# Nanobody substitutions at a spore coat protein interface

A phenylalanine on one strand of the target, a spore coat protein, lay within reach of both CDR1 and CDR2 of the starting nanobody. Around it, the site mixed hydrophobic strand residues with charged and polar side chains. All structures here were computed, and each effect on binding reflects a calculated assessment of the interface rather than an experiment.

Target sequence: MRRKQFPDRTDWLSFFETWPDEGFERDMPIEYQDLTFRFENEEERFVVTMSLGVQEFSLKAIRKKDASVLGVYAFKTVRHVEIKKDRQHQKELLILLDGVERFVITIEITFLPSFCIMVKEHFSGE

Starting nanobody: EVKLVESGGGLVQPGGSLRLSCAASGRISSILVTGWYRQTPGKQRDLVAGVTSDGEHDYGDSVKGRFTISRDNTKNTVYLQMNSLKPEDTAVYYCAAHSLDLRGGDKYTYWGQGTQVTVSS

Co-folded model of the target and the binder:
Amino acid sequence: MRRKQFPDRTDWLSFFETWPDEGFERDMPIEYQDLTFRFENEEERFVVTMSLGVQEFSLKAIRKKDASVLGVYAFKTVRHVEIKKDRQHQKELLILLDGVERFVITIEITFLPSFCIMVKEHFSGE
Amino acid sequence: EVKLVESGGGLVQPGGSLRLSCAASGRISSILVTGWYRQTPGKQRDLVAGVTSDGEHDYGDSVKGRFTISRDNTKNTVYLQMNSLKPEDTAVYYCAAHSLDLRGGDKYTYWGQGTQVTVSS
Repeated sequence: MRRKQFPDRTDWLSFFETWPDEGFERDMPIEYQDLTFRFENEEERFVVTMSLGVQEFSLKAIRKKDASVLGVYAFKTVRHVEIKKDRQHQKELLILLDGVERFVITIEITFLPSFCIMVKEHFSGE
Repeated sequence: EVKLVESGGGLVQPGGSLRLSCAASGRISSILVTGWYRQTPGKQRDLVAGVTSDGEHDYGDSVKGRFTISRDNTKNTVYLQMNSLKPEDTAVYYCAAHSLDLRGGDKYTYWGQGTQVTVSS
């Protein structure tokens, strides 16, 4: 399953199941747009902001029960974003960041069934 | 801030062994890769070996099979075991920690002071 550097408009609308806060230009490449999506699972609420043209992706996770902030995350030097799973009960992203030398940084975010974020570094081998 | 303290350098004959240590302190939870670099006068620093927080490792081609990097998480210390040393391994060896601050998205590299390794008859 081969993908471009970033998921396109249709991919993001399917994944988040909602429109972003501002308009989503149909005829403009995704990397030229600054987008904010608000998405929920059963227990958490998320604010996802992406400025992929400047290689930035951020996430705020909030517990719905008491509105406490579970985490605020920012990723820079975003090389690639892949939707790993987009199923009715499974939504996962893989974000690849530049690392040092022959290492790369991967961020794996699970939004469904529950919030999980894993940061790892791998030998890339390219 | 991350602080790195190196030790274990010295003078050794060809074929000998040394073990370098790099002890990390400070905000160590953000460290993703710790590695050893070496530099000879007039050259840029070259990667010798690196190890990730999960234990994946990489080596420069000239040291594969002779050097072993390892990590002791209980002591926040990374070791470089250098065996079968050759005169061309003579250099200042630097420990480096590469970290990612997830809240701001910034990457940082922290360097130790360097330790001299000399391999000569």

Numbering runs sequentially along each chain, not by an antibody scheme, and residues belong to the nanobody unless marked as the target's. Each mutant was built on and compared with the baseline, the best design up to that point.

## CDR2 and CDR3 beside the target's basic residues

D58F sharply reduced predicted binding. In CDR2, D58 had formed a salt bridge with target R102 and rested against target F103 and F123. The mutant could not be placed reliably, but an aromatic ring may have been too bulky or too nonpolar for this spot.

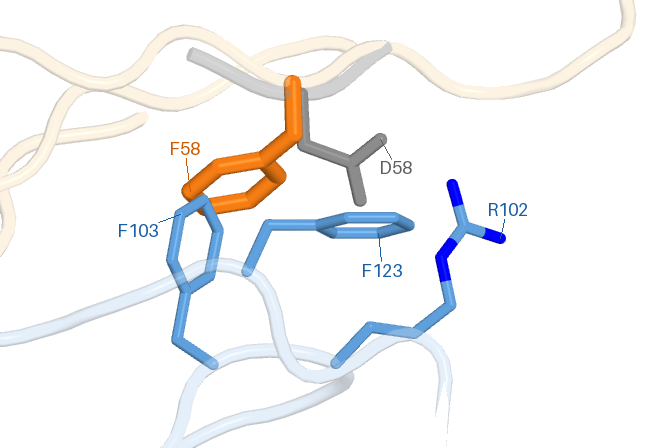
D58F is overlaid on the baseline pose near target R102, F103 and F123, with the old side chain gray, the new one orange and target residues blue. These views use one predicted model apiece and draw its polar contacts as dashes; the discussion ignores those that don't recur across predictions.

With D106W in CDR3, predicted binding was essentially unchanged. Tryptophan lay against target K76 in place of the aspartate's salt bridge, and the G104 backbone lost its hydrogen bond to that lysine. Elsewhere, T52 met target F123 and S53 hydrogen-bonded to target E121, which may have offset the losses. The substitution was not kept.

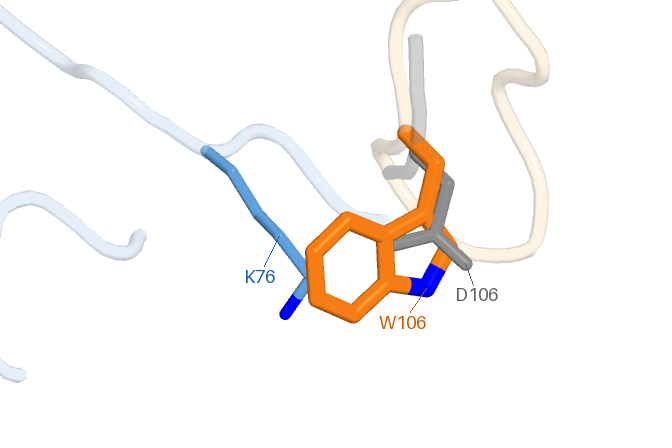
D106W is shown beside target K76.

G105S was predicted to destabilize the complex. This CDR3 glycine had only grazed target A74 and K76, and the serine mutant had no dependable pose, so contacts did not explain the result. The loop may need glycine's small size or backbone freedom here.

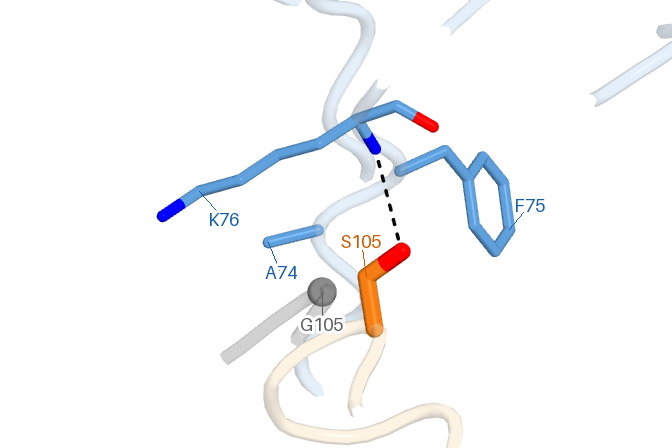
G105S is shown with target A74, F75 and K76.

## CDR1 and the target's strands

V33L improved the modelled interface and became part of the baseline. Like valine, leucine sat against target F103 and E121. Since the partners stayed the same, the longer side chain probably fitted the space between them better.

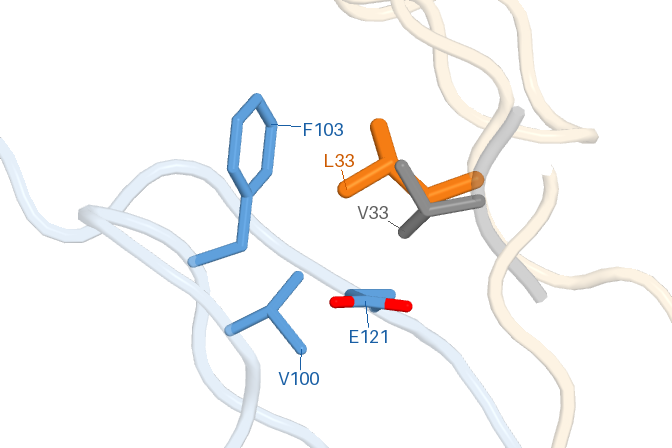
V33L is shown among target V100, F103 and E121.

L33I/Y59H left predicted binding about where it was. Isoleucine kept the contacts with target F103 and E121, while position 59 in CDR2 only brushed target R102 with either side chain. S53 gained a hydrogen bond to target E121, but D54 brought a like charge near that glutamate and E56 lost its hydrogen bond to target H122. The baseline retained L33 and Y59.

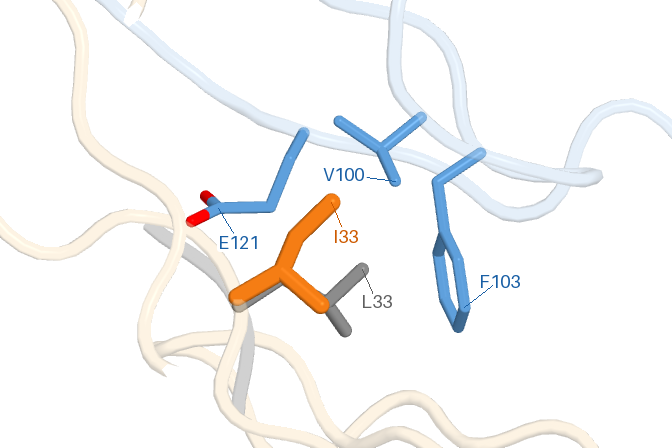
L33I is shown with target V100, F103 and E121.

After L32Y, the modelled interface deteriorated severely. L32 had nestled against target I105, V119 and E121, and no trustworthy pose emerged with tyrosine. A longer, rigid ring probably did not fit where leucine met these strands.

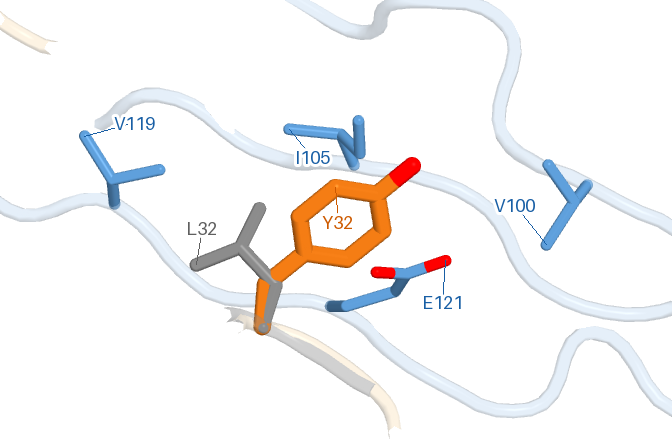
L32Y is superimposed on the baseline pose beside target V100, I105, V119 and E121.

## CDR3 near target T77, D98 and V100

K107D greatly reduced predicted binding. The lysine had donated hydrogen bonds to target T77 and the backbone of target D98. The mutant's placement was uncertain, but aspartate is shorter, oppositely charged and normally unable to donate such bonds.

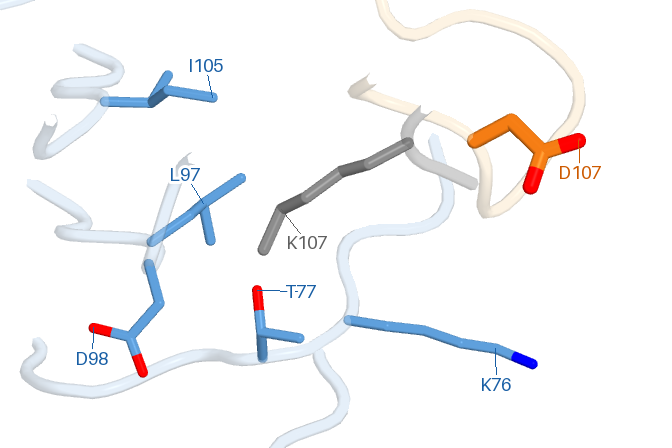
K107D is shown with target K76, T77, D98 and I105.

K107T was predicted to destabilize the complex strongly, and it too lacked a reliable pose. Because threonine is neutral, an added negative charge could not explain both results. The shared loss of lysine's reach and amino group, which had engaged target T77 and D98, was the likelier cause.

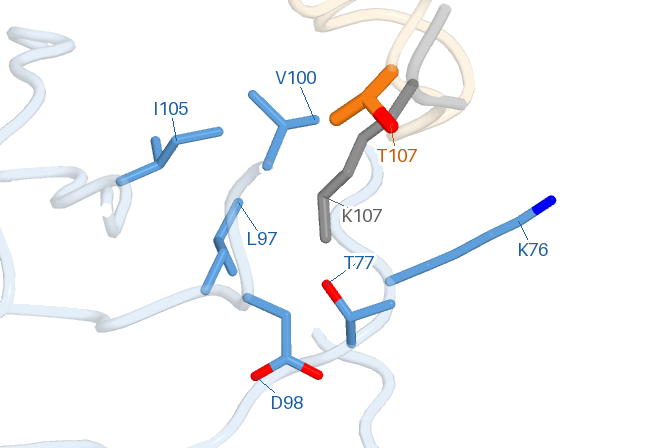
K107T is shown with target T77, D98, V100 and I105.

For H98L, predicted binding was reduced. H98 had leaned on target V100, and the leucine mutant's contacts could not be established. Hydrophobicity alone seemed insufficient here, suggesting a role for histidine's flat ring or polar nitrogens.

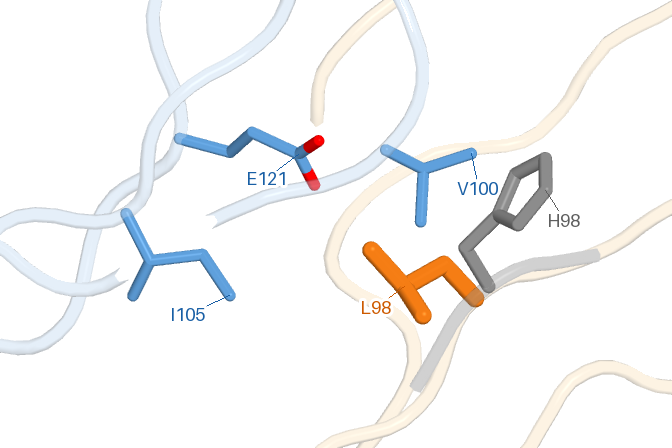
H98L is shown near target V100, I105 and E121.

## CDR2 and CDR3 around the target's aromatic residues

D58F/L102P caused a large deterioration of the modelled interface, leaving no credible pose. D58 had paired with target R102 and touched target F123. L102 in CDR3 had contacted target Y73, F75 and V119 and made a backbone-to-backbone hydrogen bond with target A74. Proline could disrupt such pairing, but D58F had been very damaging alone, so the cost of L102P remained unknown.

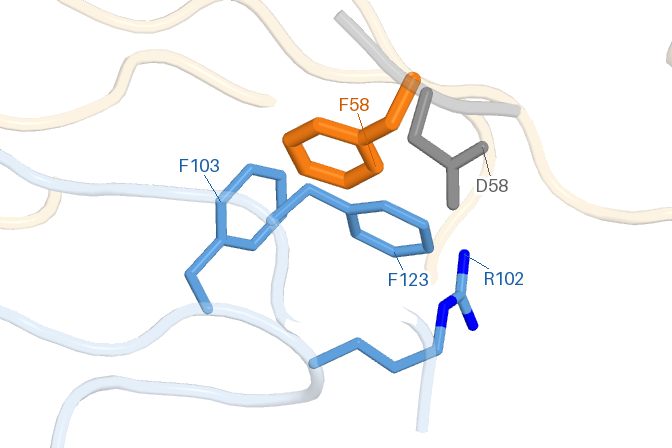
D58F is laid over the baseline pose with target R102, F103 and F123.

G50M lowered predicted binding steeply. This CDR2 glycine had made only marginal contact with target F103, and the mutant could not be positioned with confidence. The absence of a side chain may have left room for the target's ring, which methionine would crowd.

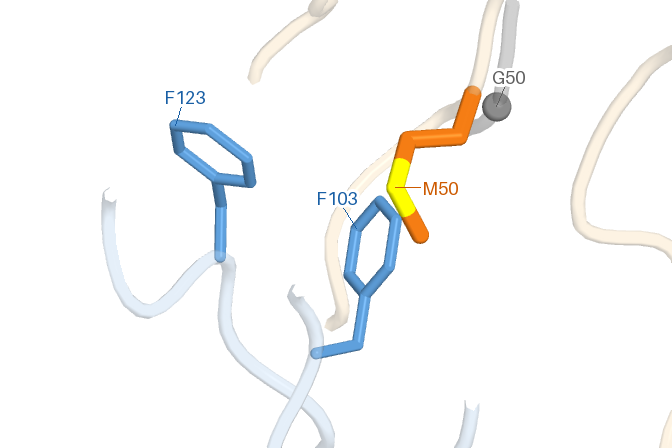
G50M is overlaid on the baseline pose next to target F103 and F123.

Together, D58I/K107A were predicted to destabilize the complex severely. They removed the carboxylate that paired with target R102 and the amino group that bonded to target T77 and D98, and no dependable pose remained. The result agreed with earlier substitutions at both positions, although their shares could not be separated.

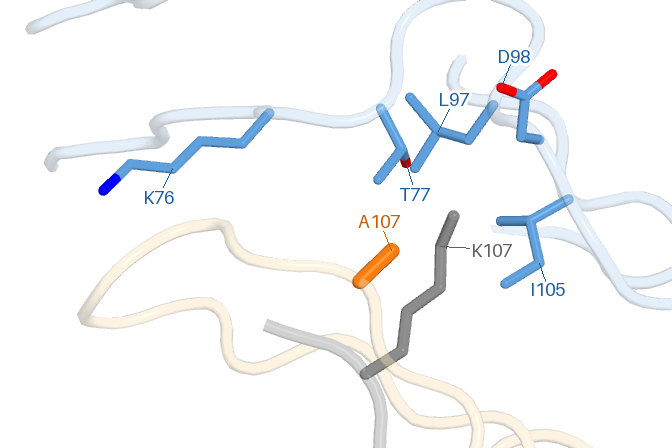
K107A is shown with target K76, T77, D98 and I105.

## CDR3 along target V72 to K76

With G104T, predicted binding improved, and the substitution was carried forward. The glycine backbone had hydrogen-bonded to target K76, whereas threonine only skimmed target A74 and K76. L102 also lost contact with target Y73 and F75. These changes did not account for the gain, though threonine may have restricted the loop's flexibility usefully.

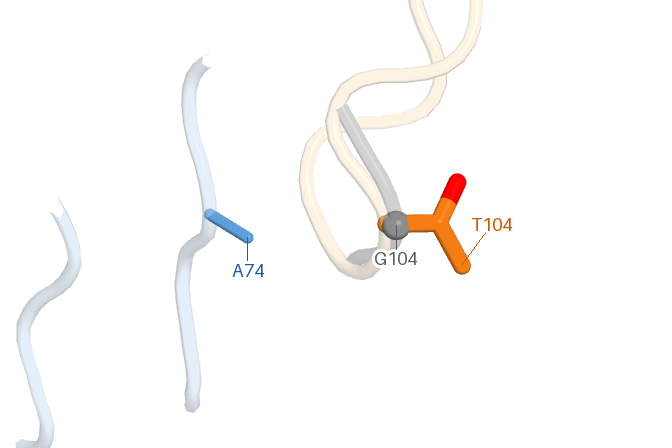
G104T is shown beside target A74.

T52A/R103Y was predicted to stabilize the complex, and both substitutions joined the baseline. In CDR2, T52 had rested on target F103 and E121, while alanine scarcely reached the glutamate. R103 had only brushed target V72, Y73 and A74, while tyrosine settled against the valine, a suitable nonpolar partner for its ring.

Neighboring contacts shifted as well. L33 reached target F123, and H98 met target F103 and hydrogen-bonded to target E121. Framework L47 left target E101, and E56 lost its packing against target H122 and its hydrogen bond to the target F123 backbone. Neither substitution could be credited individually.

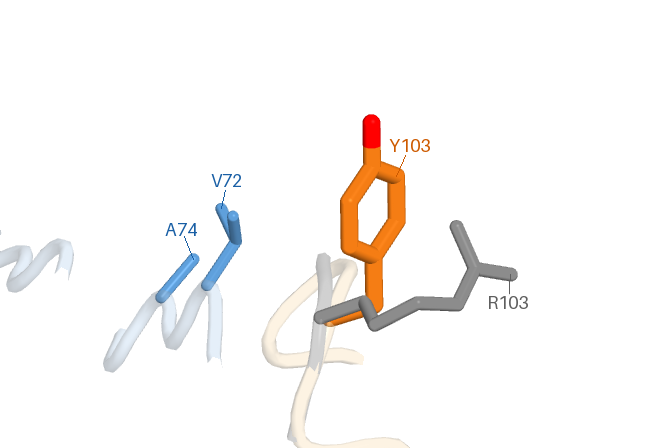
R103Y is shown with target V72 and A74.

Y103W/G105F reduced predicted binding drastically. Y103 had lain against target V72, with G105 just touching target A74 and K76, and the enlarged loop had no reliable placement. Loss of the glycine was a plausible cause given G105S, but tryptophan may also have contributed.

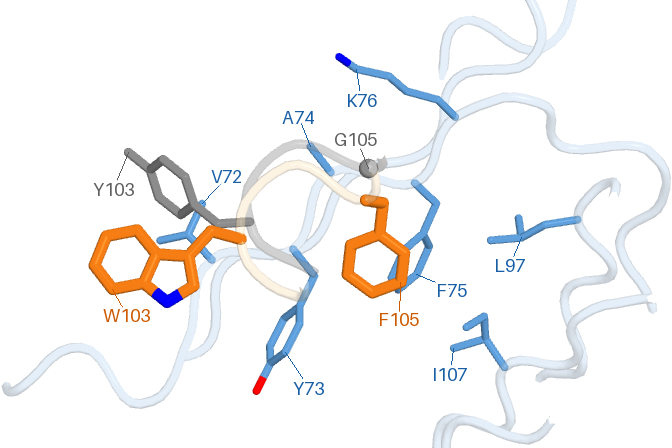
Y103W/G105F is shown along target V72 to K76, with target L97 and I107.

## The patch around target F103 and F123

With D58Y/L102M, the modelled interface deteriorated greatly, and the pose became uncertain. In this baseline, D58 touched target F123 without the earlier salt bridge, while L102 contacted target Y73 and V119 and paired with the target A74 backbone. Excess bulk at position 58 could therefore fit all its variants better than salt-bridge loss alone, although methionine's effect was not isolated.

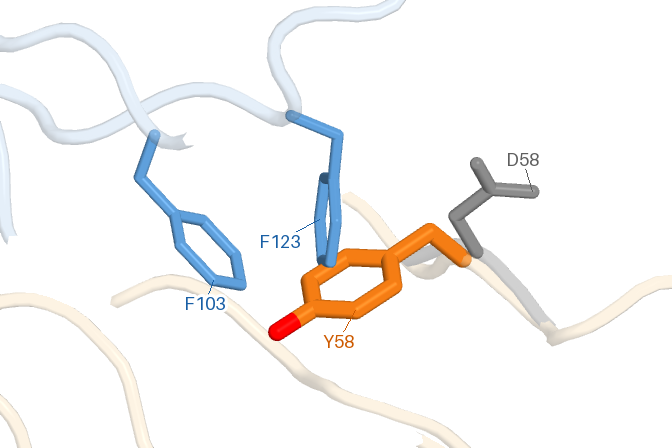
D58Y is superimposed on the baseline pose near target F103 and F123.

L33I on its own was predicted to destabilize the complex strongly. Isoleucine still met target F103 and E121 but lacked leucine's contact with target F123. H98 lost its packing and hydrogen bond with target E121, while framework Y37 gained contact with target E101. The same substitution had been tolerated alongside Y59H, possibly because that earlier baseline had neither the L33 contact with target F123 nor the H98 hydrogen bond to lose.

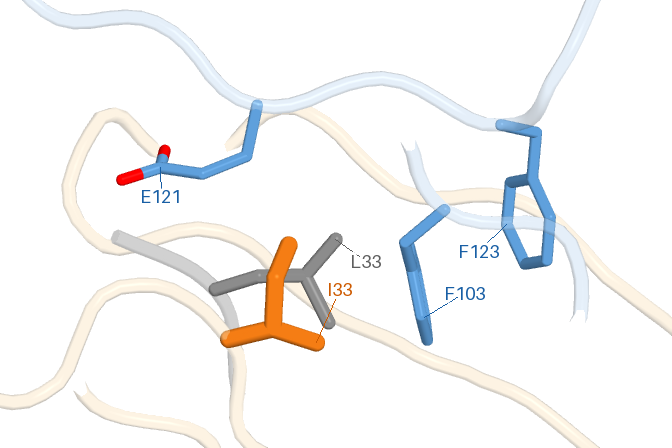
L33I is shown among target F103, E121 and F123.

## The whole interface

The best design carried V33L/T52A/R103Y/G104T. Its predicted binding was far better than the starting nanobody's, and its interface was modelled with confidence.

Final nanobody: EVKLVESGGGLVQPGGSLRLSCAASGRISSILLTGWYRQTPGKQRDLVAGVASDGEHDYGDSVKGRFTISRDNTKNTVYLQMNSLKPEDTAVYYCAAHSLDLYTGDKYTYWGQGTQVTVSS

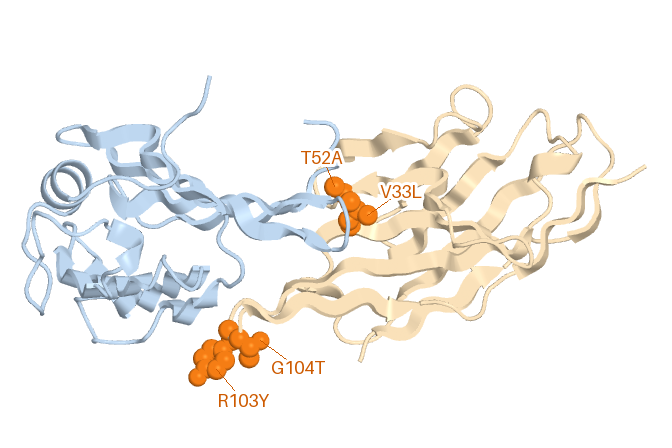
The final complex is shown with the target pale blue, the nanobody pale orange and the side chains that differ from the start as orange spheres.

The predictions favored leucines over the target's hydrophobic surface: L32 on target I105 and V119, L33 on target F103 and F123, and L102 on target Y73 and V119, with its backbone paired to target A74. Among polar residues, they favored a long hydrogen-bond donor at 107 for target T77 and D98, histidine at 98 beside target V100 and E121, and a compact aspartate at 58. Threonine was preferred at 104, as was the combination of a small residue at 52 with tyrosine at 103. The salt bridge from D106 to target K76 appeared replaceable.

The same predictions argued against bulky side chains at 50 and 58, tyrosine at 32, leucine at 98, short residues at 107 and replacing G105. At 33, they favored leucine over the β-branched valine and, in the final setting, over isoleucine.